Comparing minibinder mutants against FabZ

The target, 3-hydroxyacyl-[acyl-carrier-protein] dehydratase FabZ from Thermotoga sp.: MNIDYVKSILPHRYPFLLVDGVIEESEDRIVAFKNISISDPVFQGHFPEYPIYPGVLIVEGLAQTAGILLLKSVEGIPLFLGIDEARFKKEVRPGDRLIYEVRKLGEKLGTVQVEGVAKVDDKIVAKARLLLGVKKK

The starting minibinder, 92 residues: STEEEKLVEELRKAMEEVKKKAKKGYKKAVWDLFFGHAPPGAEDDEDTPKVNKAVERLFKLMVRLMFKMMANPNSPEVRKAFEEVRRLVEAA

This is the structural model for those sequences.
């Protein structure tokens, strides 16, 4: 599923939309991706001498991917409510295809916990557990 | 002060709050969120400090900084803010 599908679900737009497409999708799991390009404007500052995709944007991409999973059944704006844990294992650079694997862990009190794993070349580069919600328009 | 100068000050305060509450591991937490990688030889079980409002606020403020760079990469104010925050992260 391409960028048009992603835009039909997520409210985020350029330059804040960080998910290029969806590879797999089920009720409780989603696999999406972003191609990390040297042309991404963030690399103007992060960093001119050695471009590295920022850690917080990896996690934001996982959160947006989780938002696609949540917004299939509920209209609204996805809310980032918290991080339970996060780990960063390997740098992500221009030229990498960043794979977001997100699965739903459970729900409580109107919020959803997910586990997100980011991969490049089938190797884990980051992991996070996130707490999400949906704000109705 | 400018919107960017206010963001840098909020980030400085958020980093200090994480340092205060985390006691240990705050440098790694700040480093990892900003840079996106573990130092060479780091253990897989080293995490960002457990969920607290300071870590969540730091995360949100750093995302705002990155989004400002992405939206206005040629702004002198945005570039100055980014360089200042990088300096703060590296000095931590």
């Amino acid at each position: 599923m391409n960028i048009d599908y992603v835009k039909s679900i997520l409210p985020h737009r350029y330059p804040f939309l960080l998910v290029d497409g969806v590879i797999e999708e089920s009720e409780d799991r989603i696999v999406a991706f972003k191609n990390i390009s040297i042309s991404d404007p963030v690399f103007q500052g992060h960093f001119p001498e050695y471009p590295i995709y920022p850690g917080v944007l990896i996690v934001e991409g996982l959160a947006q991917t989780a938002g696609i999973l949540l917004l299939k059944s509920v209209e609204g704006i996805p809310l980032f409510l918290g991080i339970d844990e996060a780990r960063f294992k390997k740098e992500v650079r221009p030229g990498d295809r960043l794979i977001y694997e997100v699965r739903k862990l459970g729900e409580k009190l109107g919020t959803v916990q997910v586990e997100g794993v980011a991969k490049v070349d089938d190797k884990i580069v980051a992991k996070a557990r996130l707490l999400l919600g949906v704000k109705k328009k | 002060s400018t919107e960017e100068e206010k963001l840098v000050e909020e980030l400085r305060k958020a980093m200090e709050e994480v340092k205060k509450k985390a006691k240990k591991g705050y440098k790694k937490a700040v480093w990892d969120l900003f840079f996106g990688h573990a130092p060479p030889g780091a253990e897989d079980d080293e995490d960002t400090p457990k969920v607290n409002k300071a870590v969540e606020r730091l995360f949100k403020l750093m995302v705002r900084l990155m989004f400002k760079m992405m939206a206005n990469p040629n702004s002198p104010e945005v570039r100055k803010a980014f360089e200042e925050v990088r300096r703060l992260v590296e000095a931590a």

At the site, the binder's second helix makes backbone hydrogen bonds to target H46, G55 and V56. Its third helix covers a largely nonpolar surface including target F16, V42, V56 and F80, and its fourth reaches target F47 and E49. All structures and changes in binding here come from computation, not measurement. Each binder mutant is made from, and compared with, the best design so far, called the incumbent.

1. What follows from D to H at position 44 and T to W at position 48? Prediction: The mutant is superior by the score and becomes the incumbent. Threonine only grazes target A86, whereas tryptophan rests against A86 and F88; the histidine finds no steady partner. Burying more nonpolar surface may explain the gain, though neither mutation is tested alone.

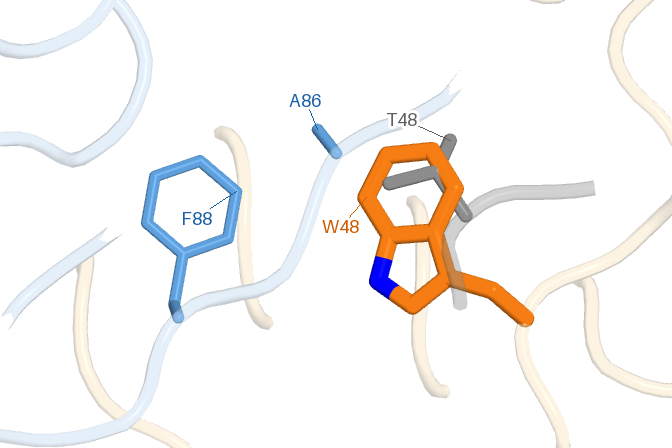
T to W at position 48, with the old side chain gray, the new one orange, and target A86 and F88 blue. The close-ups each come from a single predicted structure, whose polar contacts are dashed; the text follows the consensus of the predictions, so the two can differ.

2. How does the binder fare with G to L at position 36 and H to N at position 37? Prediction: By the score it is inferior, and the incumbent stays. Leucine presses against target G55, I58 and F88, where glycine makes little contact. Asparagine keeps target I52 but loses E91. Crowding at 36, lost loop flexibility or the shorter reach at 37 could be responsible.

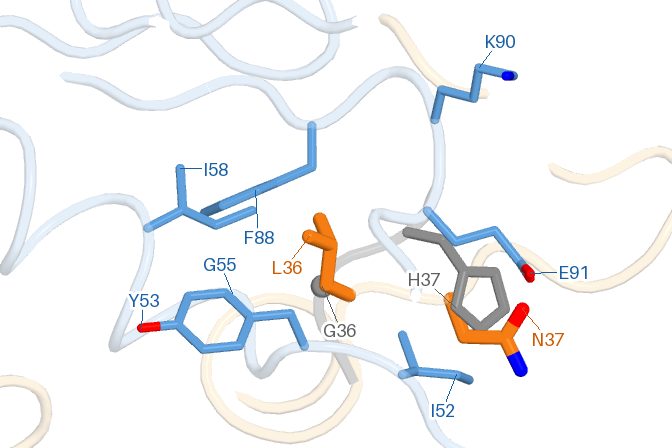
G to L at position 36 and H to N at position 37, with target I52, G55, I58, F88 and E91.

3. What about F to L at position 35, W to T at 48, M to F at 69 and F to M at 82? Prediction: The score is about level, so none is kept. Binder positions 48 and 82 retain only faint contacts, leucine still meets target F47, and the new phenylalanine adds target Q44. Losses and gains may cancel, or the tryptophan may matter less than its contacts suggest.

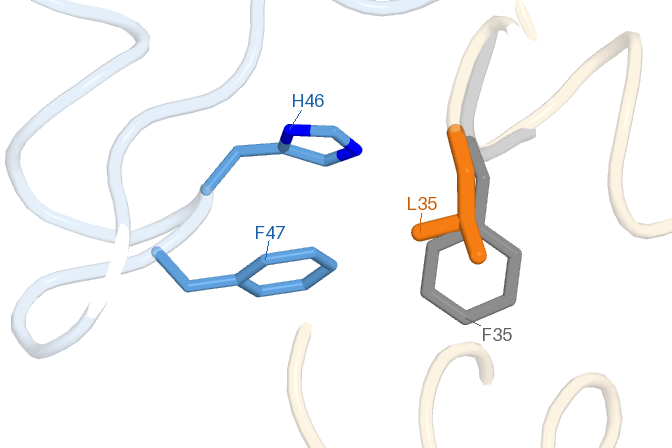
F to L at position 35, with target H46 and F47.

4. Do L to M at position 33 and D to E at position 45 make a difference? Prediction: The mutant roughly ties with the incumbent, which remains. Methionine preserves the hydrogen bonds to target G55 and V56, understandably, since they involve only backbone atoms. Neither acid at 45 has a steady partner in this comparison.

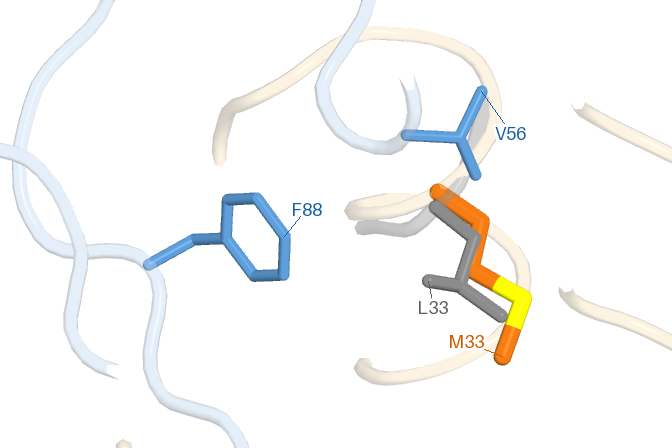
L to M at position 33, with target V56 and F88.

5. What is the effect of V to F at position 51 and F to R at position 67? Prediction: The score hardly moves, and both are set aside. Phenylalanine extends the contact at target I83 and D84 to L81 and G82. Arginine keeps target F16 but gives up L57 and E60, so one patch may gain what the other loses.

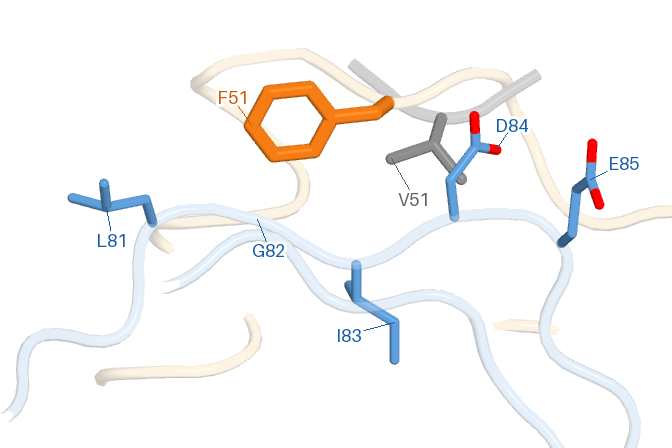
V to F at position 51, with target L81, G82, I83 and D84.

6. Where do D to E at position 32, F to L at 35, H to I at 37 and F to M at 59 leave the binder? Prediction: About even with the incumbent, which holds its place. All four keep their old partners, while isoleucine adds target K89 and K90 and methionine adds target E60. Binder F67 loses target L57 and E60, possibly offsetting those additions.

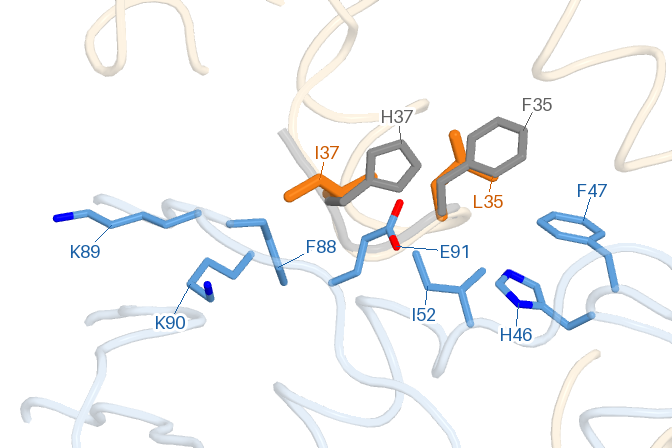
H to I at position 37 and F to L at position 35, with target F47, I52, K89, K90 and E91.

7. What happens when H to I at position 37 is paired with V to L at position 63? Prediction: Slightly superior by the score, this mutant takes over as incumbent. Isoleucine adds target K90 to I52 and E91, and leucine reaches past target V56 to E60. Both may benefit from lying along the carbon stems of charged side chains, but their contributions cannot be separated.

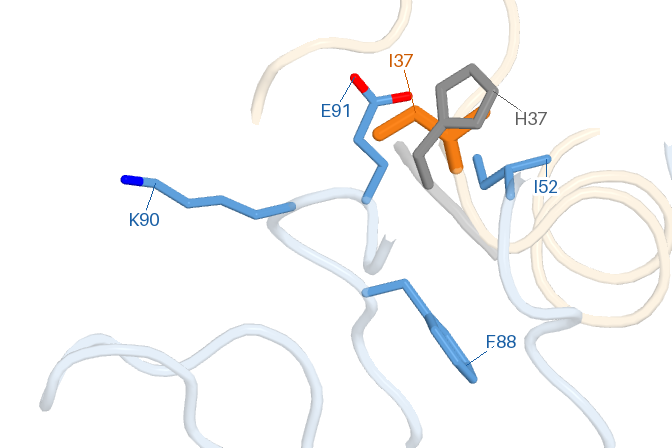
H to I at position 37, with target I52, K90 and E91.

8. How do D to E at position 45, D to W at 47, W to Y at 48 and F to H at 67 compare? Prediction: The combination is inferior by the score and is dropped. Position 45 loses its salt bridge to target K89. Tyrosine trades target I83, A86 and F88 for E85 and R87, and histidine loses target L57. Reduced nonpolar contact may outweigh the new tryptophan's contact with target A86.

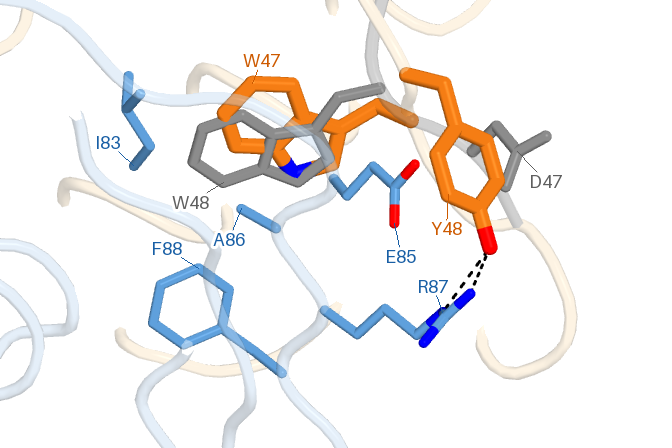
W to Y at position 48 and D to W at position 47, with target I83, E85, A86, R87 and F88.

9. What comes of M to W at position 70 and A to I at position 71? Prediction: The score is essentially unchanged, and so is the incumbent. Tryptophan keeps methionine's partners and adds target D40, while isoleucine sits more firmly on target P15. Binder K60, however, loses its hydrogen bond to the backbone of target F80, which may cancel any benefit.

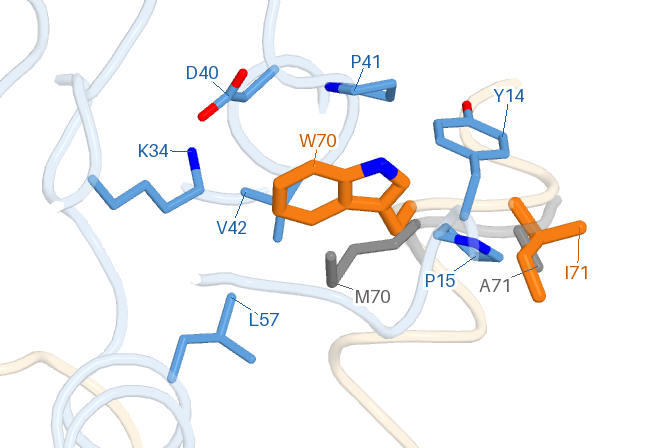
M to W at position 70 and A to I at position 71, with target P15, D40, P41, V42 and L57.

10. And D to Y at position 45, D to E at 47, F to I at 59 and M to D at 70? Prediction: The incumbent stays, as this mutant is inferior by the score. Aspartate hydrogen-bonds to the backbone of target V42 but loses P41 and L57, and a charge on this nonpolar patch is probably costly. Isoleucine also loses target F80, and position 45 its salt bridge, so the cause may be shared.

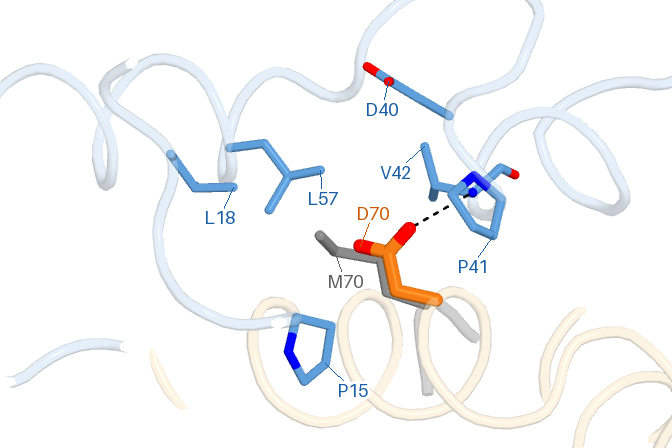
M to D at position 70, with target P15, P41, V42 and L57.

11. What do M to W at position 69 and R to Y at position 86 bring? Prediction: A comparable score, with neither carried forward. Tryptophan adds a hydrogen bond to the backbone of target V42. Tyrosine stays against target F47 but cannot supply arginine's salt bridge to target E49, so one polar interaction may replace another.

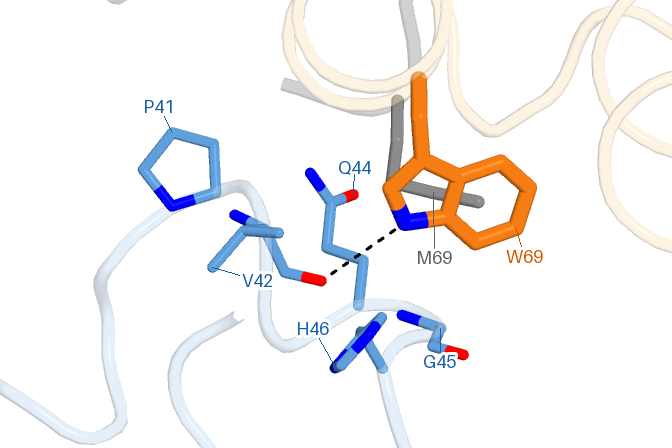
M to W at position 69, with target V42, Q44 and G45.

12. How does a mutant with D to P at position 45, D to Y at 47, K to E at 50 and M to F at 69 rank? Prediction: It is slightly superior by the score and becomes the incumbent. Position 47, previously without a steady partner, now touches target E85 and hydrogen-bonds to the backbone of A86. Phenylalanine exchanges target V42 for Q44. Proline forfeits the salt bridge to target K89, and position 50 remains unengaged. The tyrosine's contacts or a stiffer loop could account for the small gain.

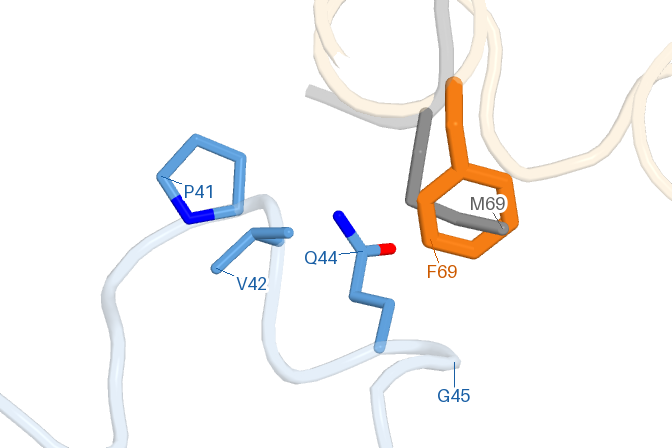
M to F at position 69, with target V42, Q44 and G45.

13. What results from F to L at position 35, Y to E at 47, N to M at 52 and F to M at 59? Prediction: A near tie by the score leaves the incumbent in place. Glutamate keeps the hydrogen bond to target A86 and forms a salt bridge with R87, but lies near the target's negative E85. Contact with target I83 is gained at 52 and lost at 59. These trades plausibly balance.

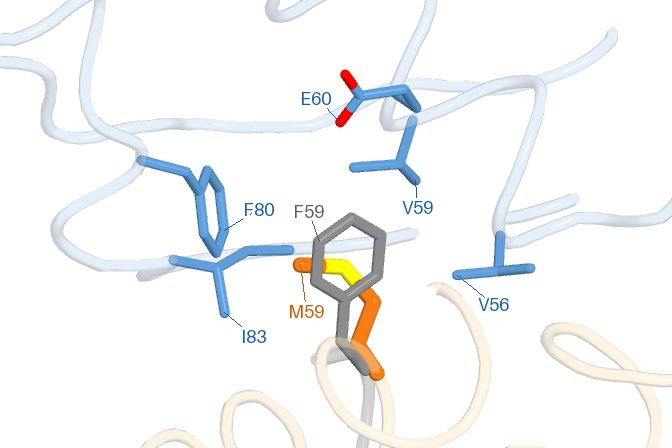
F to M at position 59, with target V56, V59, F80 and I83.

14. Does the ranking shift with F to L at position 35 and H to E at position 44? Prediction: The two designs score alike, and the incumbent is retained. Leucine again covers target F47, suggesting that a ring is unnecessary. Glutamate turns the contact with target R87 into a salt bridge without evident benefit, perhaps because water competes for both charges.

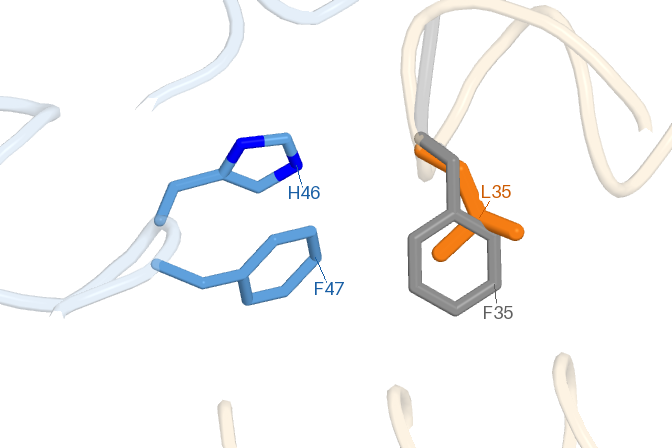
F to L at position 35, with target H46 and F47.

15. What of G to I at position 36, H to F at 44, N to S at 52 and P to H at 73? Prediction: This mutant is inferior by the score and is not kept. Isoleucine leans on target F88, K90 and E91, while neighbouring binder I37 loses target F88, K89 and K90. The other mutated positions keep their partners. Bulk in place of glycine may therefore displace the loop.

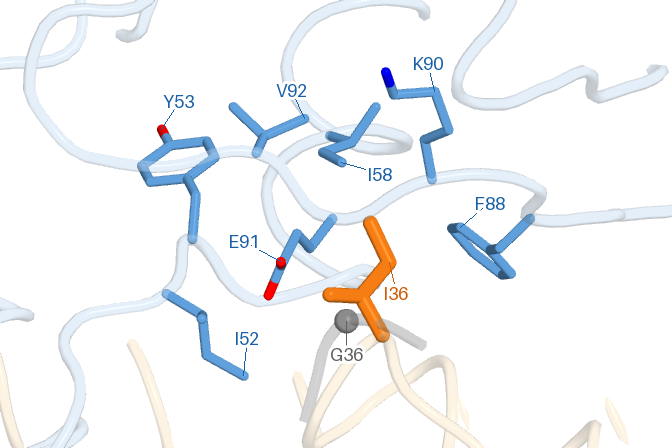
G to I at position 36, with target F88, K90 and E91.

The best design is mutant 12, which also carries the mutations of mutants 1 and 7. It is far superior to the start by the score, and its interface is predicted with confidence.

Its sequence: STEEEKLVEELRKAMEEVKKKAKKGYKKAVWDLFFGIAPPGAEHPEYWPEVNKAVERLFKLMLRLMFKFMANPNSPEVRKAFEEVRRLVEAA

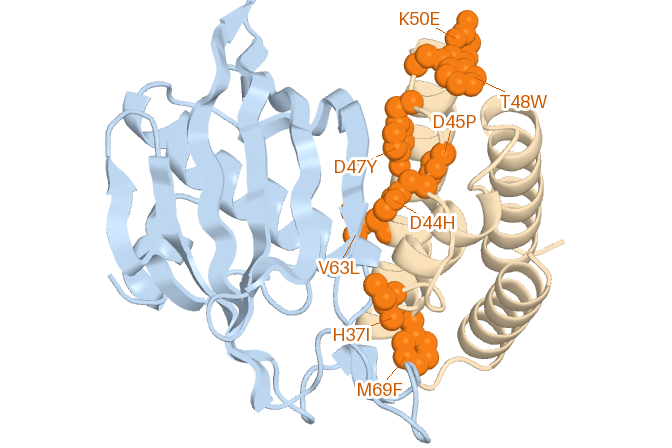
The final complex, with the target pale blue, the binder pale orange and the side chains that differ from the start as orange spheres.

What does this target want? The predictions favor a binder whose backbone at positions 32 to 34 hydrogen-bonds to target H46, G55 and V56. Nonpolar binder residues F59, M62, L63 and M66 surround target V56, and binder M70 covers target P15, V42 and L57. The favored combination also places isoleucine at 37 along target F88 to K90, tyrosine at 47 beside target E85 and A86, and phenylalanine at 69 against target Q44 and G45. Binder W48 is retained, though it has no steady contact in the final model.

Leucine at 35, methionine at 33 or 59, and tryptophan at 69 or 70 appear tolerated. The predictions argue against replacing binder G36 with a bulky residue and, more tentatively, against aspartate at 70 or more polar rings at 48 and 67 together. Extra salt bridges to target R87 bring no clear predicted gain. Because every mutant combines mutations, each of these preferences remains an inference.